User: The target is an anti-sigma factor antagonist from Streptomyces. Its site spans loops and helices, mixing charged and hydrophobic side chains.

Target sequence: MGTTADLSQGYRVIRATGELDILTTPLLAGKLAEAQRGNRIPYLVADLTDVTFMDCTALGPLCTTRARCLDRTGWLRLVYSGRAVGLLLRAVDLTGAFPRYATVDAARQGVASAGCH

Starting minibinder, 85 residues: MEELIEELEEVLVEILKEYVIVGIKYDPGNKKLIIYVEYKNPKTGEPKQKYIFAAYPYDNEEEIEKMLEKYIERFRKYLELQKKQ

This is the structural model for those sequences.
Amino acid sequence: MGTTADLSQGYRVIRATGELDILTTPLLAGKLAEAQRGNRIPYLVADLTDVTFMDCTALGPLCTTRARCLDRTGWLRLVYSGRAVGLLLRAVDLTGAFPRYATVDAARQGVASAGCH
Amino acid sequence: MEELIEELEEVLVEILKEYVIVGIKYDPGNKKLIIYVEYKNPKTGEPKQKYIFAAYPYDNEEEIEKMLEKYIERFRKYLELQKKQ
């Protein structure tokens, strides 16, 4: 479990599991909003490794959060698999905005998946 | 299948508050189903915009219908929860 108080490390981790759809999107949006509050530069990792399904209702909060992080010179990086989350992001052409990171550590370092050539 | 698509359309119209038509594309070569939503002008029927709404990994048509039924049920549950507030 990541910690909400570990701002001294310069990044935060938001974890989601299961389905990211109309029922669960409000919870995701709330976690993302909380993670970027304050006047620190928002460096956020959304760990979607255990997300088994995602539809476009979840893309709104992700895109909004990404834009807000970039406005404050931060970033939002996603950890996800190529099946569920990856399938949707490829279908809607968002892999440029959300390159795949294999692990939270890789996302923290900005090292995208090896298959990104 | 047509009945499930119509039911999904009804639910999405209620959730999106827009006139929409649902389309489904089965791509067996890539083992995926794409759900499209097309926004239309309610008076003329002319298209405004078309989006990919969801993409599912699956292997066969029976899985598609089961996935659609589950998805519709989750949308209806969302609408039920909204009405309780």
């Amino acid at each position: 479990m990541g910690t909400t108080a570990d701002l001294s490390q310069g990044y935060r981790v938001i974890r989601a599991t299961g389905e990211l759809d109309i029922l669960t999107t409000p919870l995701l949006a709330g976690k993302l909003a909380e993670a970027q509050r304050g006047n620190r530069i928002p460096y956020l990792v959304a760990d979607l490794t255990d997300v088994t399904f995602m539809d476009c209702t979840a893309l709104g909060p992700l895109c909004t959060t990404r834009a807000r992080c970039l406005d404050r010179t931060g970033w939002l990086r996603l950890v996800y698999s190529g099946r569920a989350v990856g399938l949707l992001l490829r279908a809607v052409d968002l892999t440029g905005a959300f390159p795949r990171y294999a692990t939270v550590d890789a996302a923290r370092q900005g090292v995208a998946s090896a298959g990104c050539h | 299948m047509e009945e499930l698509i119509e039911e999904l359309e009804e639910v999405l119209v209620e959730i999106l508050k827009e006139y929409v038509i649902v389309g489904i594309k089965y791509d067996p070569g890539n083992k995926k189903l794409i759900i499209y939503v097309e926004y239309k002008n309610p008076k003329t029927g002319e298209p405004k915009q078309k989006y990919i709404f969801a993409a599912y990994p699956y292997d066969n048509e029976e899985e598609i219908e089961k996935m659609l039924e589950k998805y519709i049920e989750r949308f209806r549950k969302y609408l039920e929860l909204q009405k309780k507030q």

How do they meet?

Advisor: The binder's third strand runs past target Phe53, Cys56 and a helical patch around Leu87, while its second helix faces the target loop carrying Glu19, Asp21, Ile22 and Leu23. Every structure and change in binding here is predicted rather than measured. Each round makes swaps in the best binder so far, the incumbent, and is judged against it.

User: Binder Lys70, in the second helix, forms a salt bridge with target Glu19. Does K70R reduce the hold on the target?

Advisor: No, the predicted hold becomes firmer, and this variant is the new incumbent. Arg70 keeps the bridge, and binder Ala54 now meets target Phe53. Arginine's broader charged group may engage the carboxylate more easily.

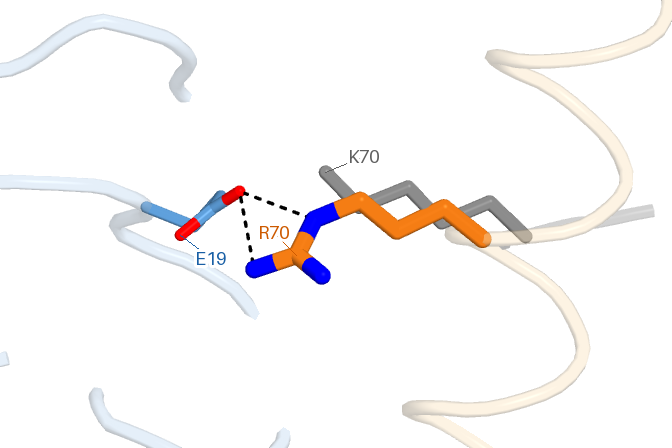
K70R beside target Glu19, with the old side chain gray, the new one orange and the target blue. The close-ups each come from a single predicted structure, whose polar contacts are dashed; some don't hold up in repeat predictions, and the text doesn't count them.

User: Binder Ala55 rests on target Leu87 and Leu88, Tyr56 on target Phe53, and Tyr78 on target Ile22 and Leu23. How would you describe the impact of A55R, Y56R and Y78F?

Advisor: Negative, most likely. No reliable bound arrangement is predicted, perhaps because two arginines bring charge to hydrophobic surfaces.

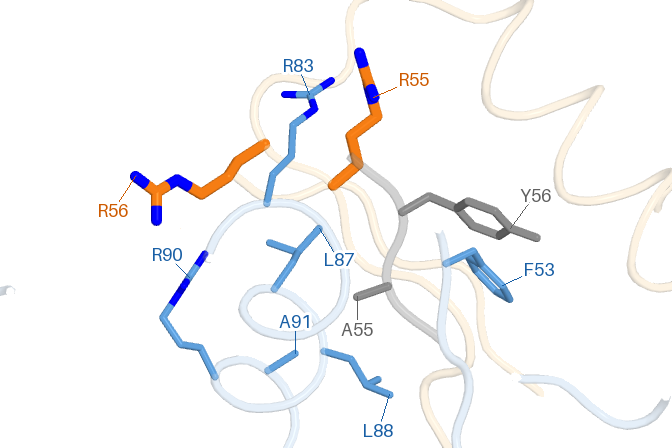
A55R and Y56R, overlaid on the incumbent's pose, near target Phe53, Leu87 and Leu88.

User: Binder Lys32 and Pro57 touch target Leu87, Tyr78 covers target Ile22 and Leu23, and Leu81 grazes that same Leu23. What would you expect from K32D, P57R, Y78I and L81M?

Advisor: Expect much weaker binding, with the binder's placement uncertain. New charges may disturb the packing around target Leu87, though no swap can be singled out.

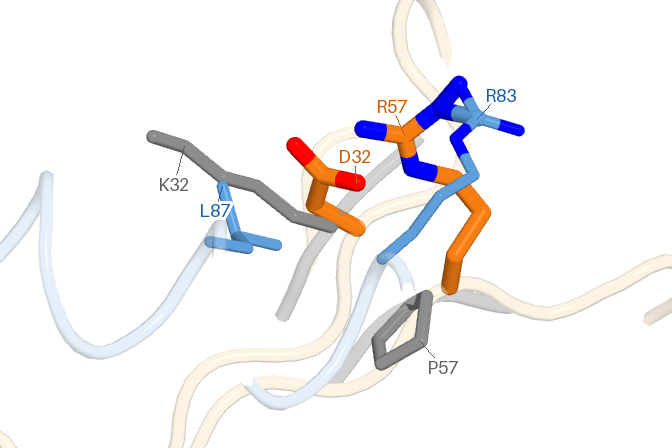
P57R and K32D with target Arg83 and Leu87.

User: Binder Asp59 pairs with target Arg83, Arg74 bridges target Glu19 and Asp21, and both Arg74 and Lys77 touch target Leu23. Do D59E, R74Y and K77L favour or disfavour complex formation?

Advisor: It is strongly disfavoured in the prediction, which finds no convincing complex. Tyrosine cannot supply arginine's charge to the acidic loop, a plausible cause.

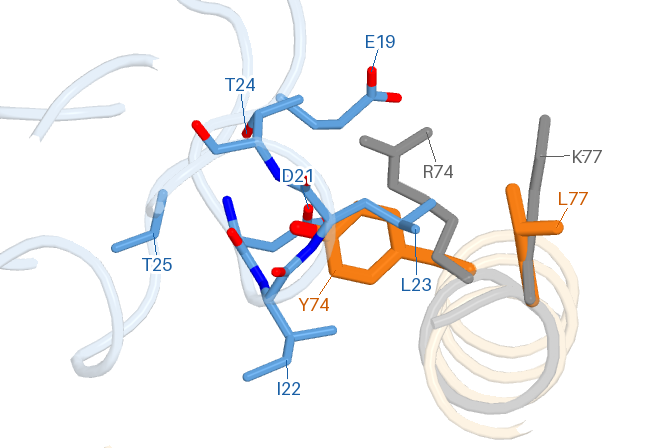
R74Y and K77L, overlaid on the incumbent's pose, near target Glu19, Asp21 and Leu23.

User: A55M and Y56G alter strand residues facing target Leu87, Leu88 and Phe53, while R74Q and Y78E alter helix residues facing the target's Glu19 to Leu23 loop. How would you characterise their impact on the bound state?

Advisor: The modelled bound state is greatly destabilised, with no dependable geometry. Removing two aromatic rings and a positive charge probably costs both packing and salt bridges.

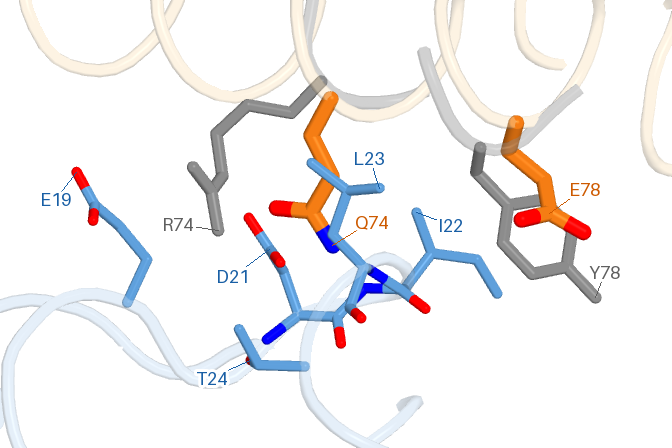
R74Q and Y78E, overlaid on the incumbent's pose, near target Glu19, Asp21, Ile22 and Leu23.

User: Binder Tyr56 and Tyr71 lie against target Phe53, and Tyr71 also hydrogen-bonds to target Asp55. Binder Asn60, in a loop, has no lasting contact. Do Y56I, N60S and Y71Q leave the target bound more firmly?

Advisor: Yes, more firmly by prediction, and all three carry forward. Ile56 and Gln71 both still touch target Phe53, and Gln71 hydrogen-bonds to target Asp21. Binder Pro57 gains target Ala84, while binder Phe53 shifts its packing from target Thr57 to Cys56. Smaller side chains may let the surfaces settle together, but the credit cannot be divided.

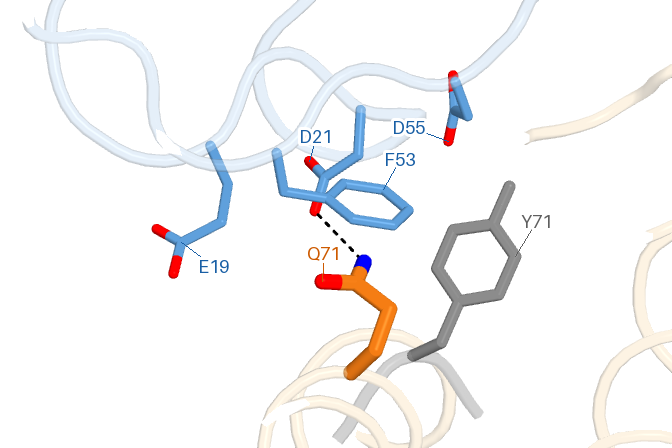
Y71Q among target Glu19, Asp21, Phe53 and Asp55.

User: Binder Ala54 touches target Phe53 and Asp55, Arg70 and Arg74 pair with the target's acidic loop, and Phe75 meets target Ile22. Do A54F, R70K, R74K and F75Q reduce the hold?

Advisor: Yes, the predicted hold is sharply reduced, and the binder finds no clear seat. The lysines preserve charge, so charge alone seems insufficient. Arginine's shape, crowding at position 54 or the lost ring at 75 could each matter.

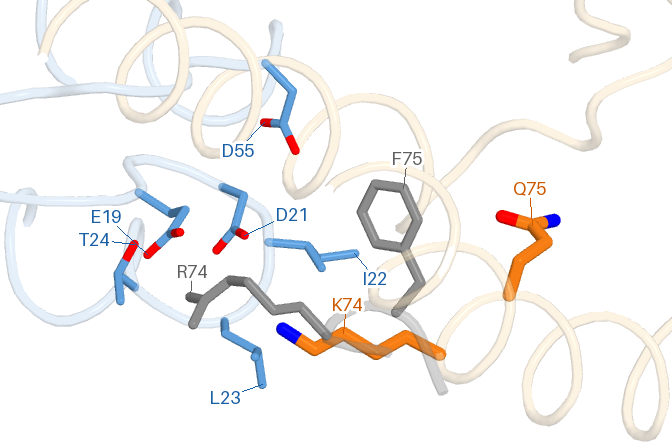
R74K and F75Q, overlaid on the incumbent's pose, near target Glu19, Asp21 and Ile22.

User: Binder Phe53 makes a backbone hydrogen bond with target Cys56, and Gln71 bonds to target Asp21. Binder Phe75 and, faintly, Ile15 touch target Ile22. What is the impact of I15L, F53K, Q71N and F75S on binding?

Advisor: Strongly negative, most likely, with no trustworthy complex predicted. Lysine could still make the backbone bond, so lost aromatic packing or asparagine's shorter reach is a likelier cause.

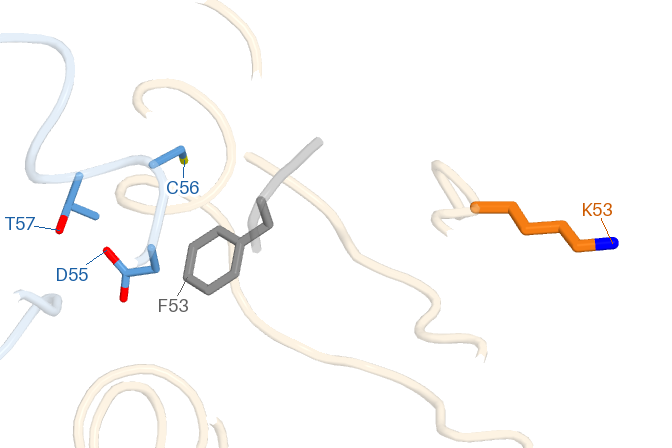
F53K, overlaid on the incumbent's pose, near target Asp55, Cys56 and Thr57.

User: Binder Pro28 sits in a loop without consistent target contact. What would you expect from P28E?

Advisor: Expect far weaker binding, with no well-defined docking. The contacts do not explain this. Proline's rigidity may help shape the binder itself.

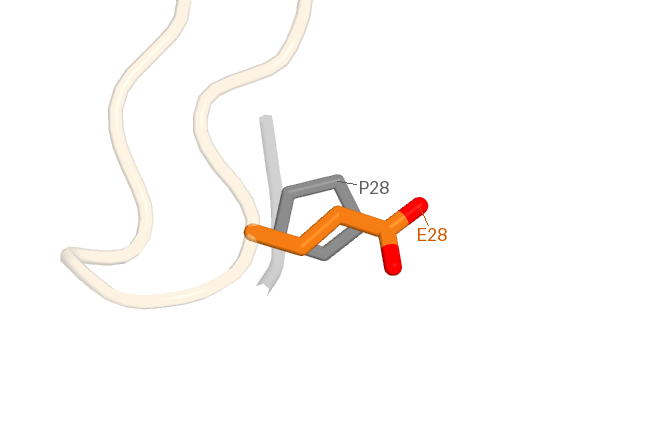
P28E, with no target residue close enough to draw.

User: Binder Ile52 sits against target Ala91 and Val92, and binder Phe53 against target Asp55 and Cys56. Arg74 bridges the target's acidic loop, and Leu81 brushes target Leu23. Do I52Y, F53Y, R74M and L81V favour or disfavour the complex?

Advisor: It is heavily disfavoured, and its predicted arrangement is unreliable. Methionine cannot form salt bridges, and tyrosine may be too bulky at position 52.

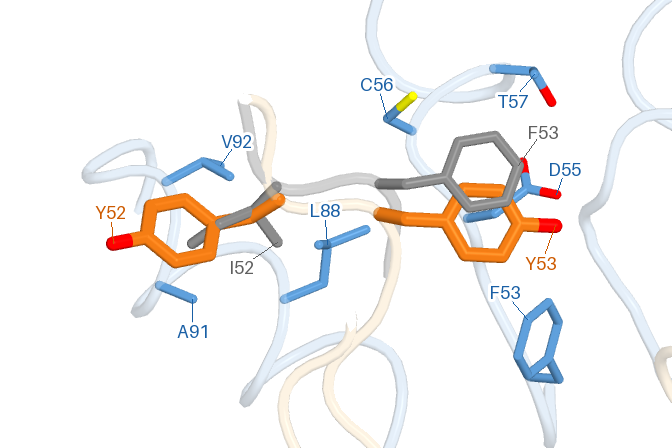
F53Y and I52Y, overlaid on the incumbent's pose, near target Cys56, Ala91 and Val92.

User: Binder Phe75 leans on target Ile22, while binder Glu14, Tyr26 and Asn30 make no persistent contact. How do E14Q, Y26L, N30K and F75Y affect the bound state?

Advisor: The computed bound state is stabilised, and all four join the incumbent. Tyr75 keeps the contact with target Ile22 and adds a hydrogen bond to target Asp55. Retaining the ring while adding a hydroxyl is the most visible explanation, although the other swaps may contribute.

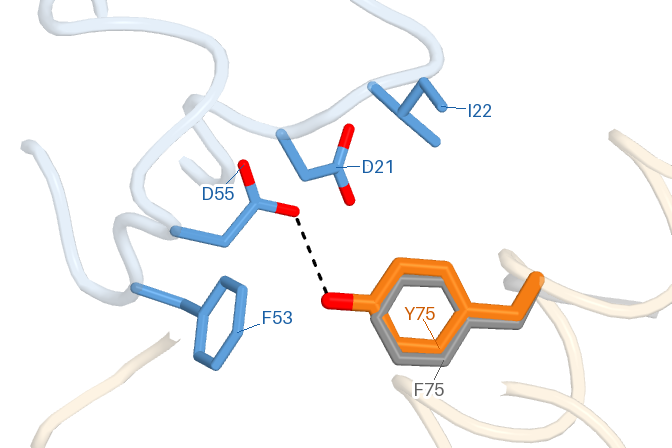
F75Y with target Asp21, Ile22, Phe53 and Asp55.

User: Binder Ile52 touches target Ala91 and Val92, and Pro57 touches target Arg83, Ala84 and Leu87. Met67 skims target Thr52, and Arg74 bridges target Glu19 and Asp21. Do I52V, P57Q, M67L and R74W leave the target bound more firmly?

Advisor: No, much less firmly by prediction, and the binder's position is unresolved. Losing the arginine's charge and the proline's compact fit could both contribute.

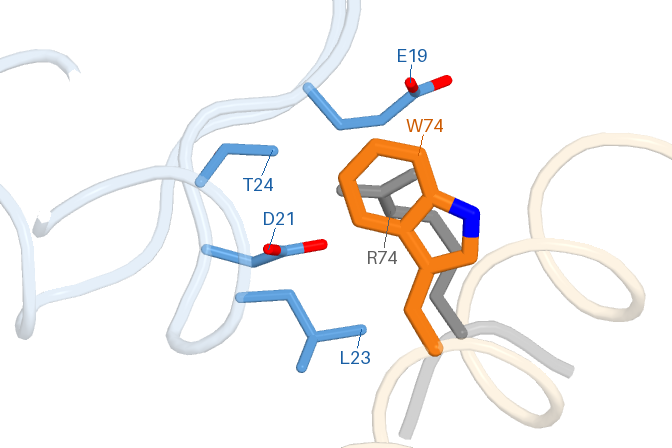
R74W near target Glu19, Asp21 and Leu23.

User: Binder Lys32 touches target Leu87, Ala54 meets target Phe53 and Asp55, Asp59 pairs with target Arg83, and Leu81 grazes target Leu23. Do K32F, A54M, D59W and L81D loosen the hold?

Advisor: Yes, the predicted hold is greatly reduced. Met54 keeps alanine's partners, but the other three new residues make no sustained contact. The lost salt bridge and packing are likely contributors.

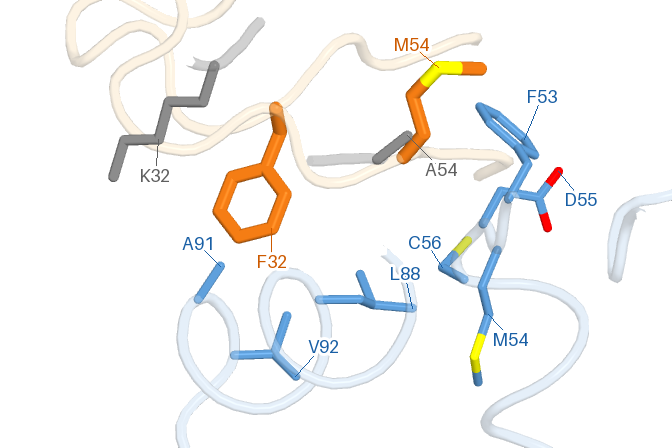
A54M and K32F with target Phe53, Asp55, Leu88 and Ala91.

User: Binder Pro57 nestles against target Arg83, Ala84 and Leu87, Ile15 just reaches target Ile22, and Pro47 has no regular target partner. How would you describe the impact of I15A, P47I and P57L?

Advisor: Negative, most likely, for predicted binding. Ala15 still grazes target Ile22, but Leu57 retains only target Leu87. Binder Lys32, Ala55 and Glu63 also lose target Leu87, Leu88 and Arg83, respectively. The larger leucine may nudge this region away.

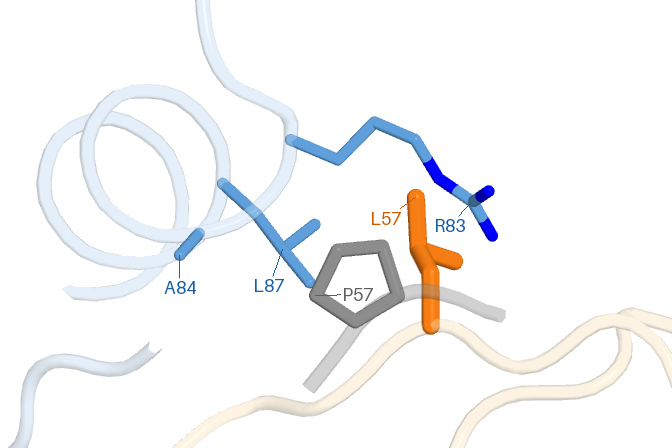
P57L beside target Arg83, Ala84 and Leu87.

User: Binder Lys32 touches target Leu87, Ala55 touches target Leu87 and Leu88, and Asp59 bridges target Arg83. What should I expect from K32L, A55S and D59E?

Advisor: Expect much weaker binding. All three new residues make only glancing contact, and both salt bridges to target Arg83, from binder positions 59 and 63, disappear. Serine may suit the leucines poorly, and glutamate may place its charge too far out.

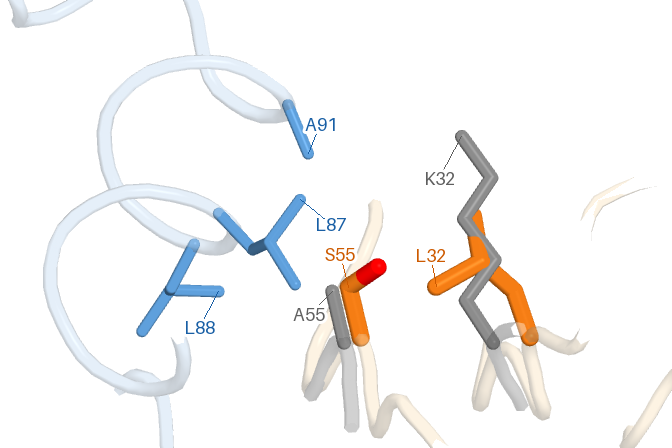
A55S and K32L near target Leu87, Leu88 and Ala91.

User: Binder Lys32 and Ala55 meet that same leucine patch, and Ala54 meets target Phe53 and Asp55. Is complex formation favoured or disfavoured by K32F, A54V and A55V?

Advisor: Disfavoured, according to the prediction. Both valines keep the alanines' partners, but Phe32 only brushes target Arg83, and binder Glu63 loses its bridge to that residue. The added bulk may shift how the binder sits.

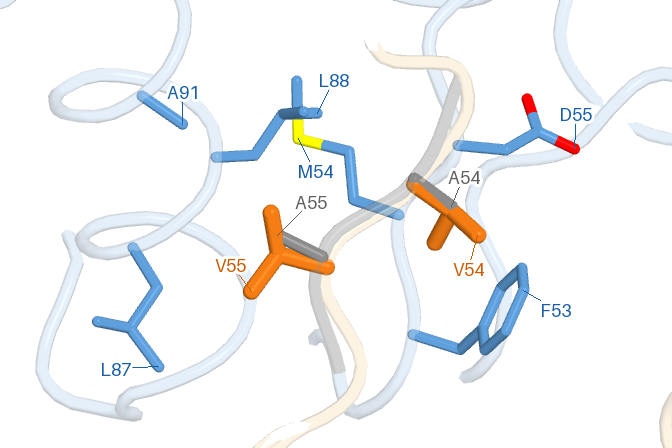
A55V and A54V with target Phe53, Asp55, Leu87 and Leu88.

User: Binder Ile15 grazes target Ile22, Ala55 rests on target Leu87 and Leu88, and Gln71 engages target Asp21 and Phe53. How would you characterise the bound state after I15L, A55I and Q71R?

Advisor: It is essentially unaltered in the prediction, so the incumbent stays. Leu15 packs against target Ile22, Ile55 against target Leu87 and Ala91, and Arg71 bridges target Glu19 and Asp21. However, binder Lys32, Pro57 and Arg74 lose packing with target Leu87, Ala84 and Glu19, respectively. Gains and losses may cancel.

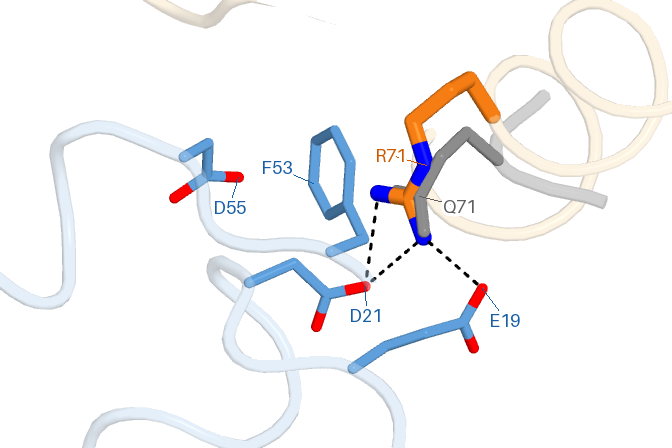
Q71R among target Glu19, Asp21, Phe53 and Asp55.

User: Which design is best overall?

Advisor: The one carrying K70R, then Y56I, N60S and Y71Q, then E14Q, Y26L, N30K and F75Y. It is predicted to bind far better than the start, with a confidently modelled interface.

Its sequence: MEELIEELEEVLVQILKEYVIVGIKLDPGKKKLIIYVEYKNPKTGEPKQKYIFAAIPYDSEEEIEKMLERQIERYRKYLELQKKQ

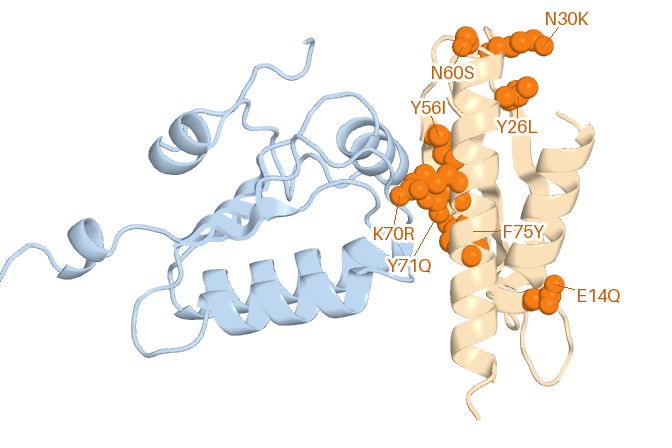
The whole final complex, with the target pale blue, the binder pale orange and side chains that differ from the start as orange spheres.

User: What does this target want from a binder?

Advisor: On the binder's second helix, the predictions favour Arg70 facing target Glu19, and Arg74 facing target Glu19 and Asp21. They also favour hydrogen bonds from Gln71 to target Asp21 and from Tyr75 to target Asp55, with the rings of Tyr75 and Tyr78 covering the target's Ile22 and Leu23 patch.

Along the third strand, they favour nonpolar side chains. Binder Ile52, Ala55 and Pro57 meet the target's stretch from Ala84 to Val92, Ala54 and Ile56 meet target Phe53, and binder Phe53 pairs its backbone with target Cys56. Nearby, binder Lys32 rests on target Leu87, and binder Asp59 and Glu63 pair with target Arg83.

They argue against replacing binder Arg74, Pro57 or Lys32, putting polar residues at 55, or removing the ring at 75, although those swaps always come with others. P28E is costly on its own, so the predictions also favour keeping binder Pro28, even though it lies away from the interface.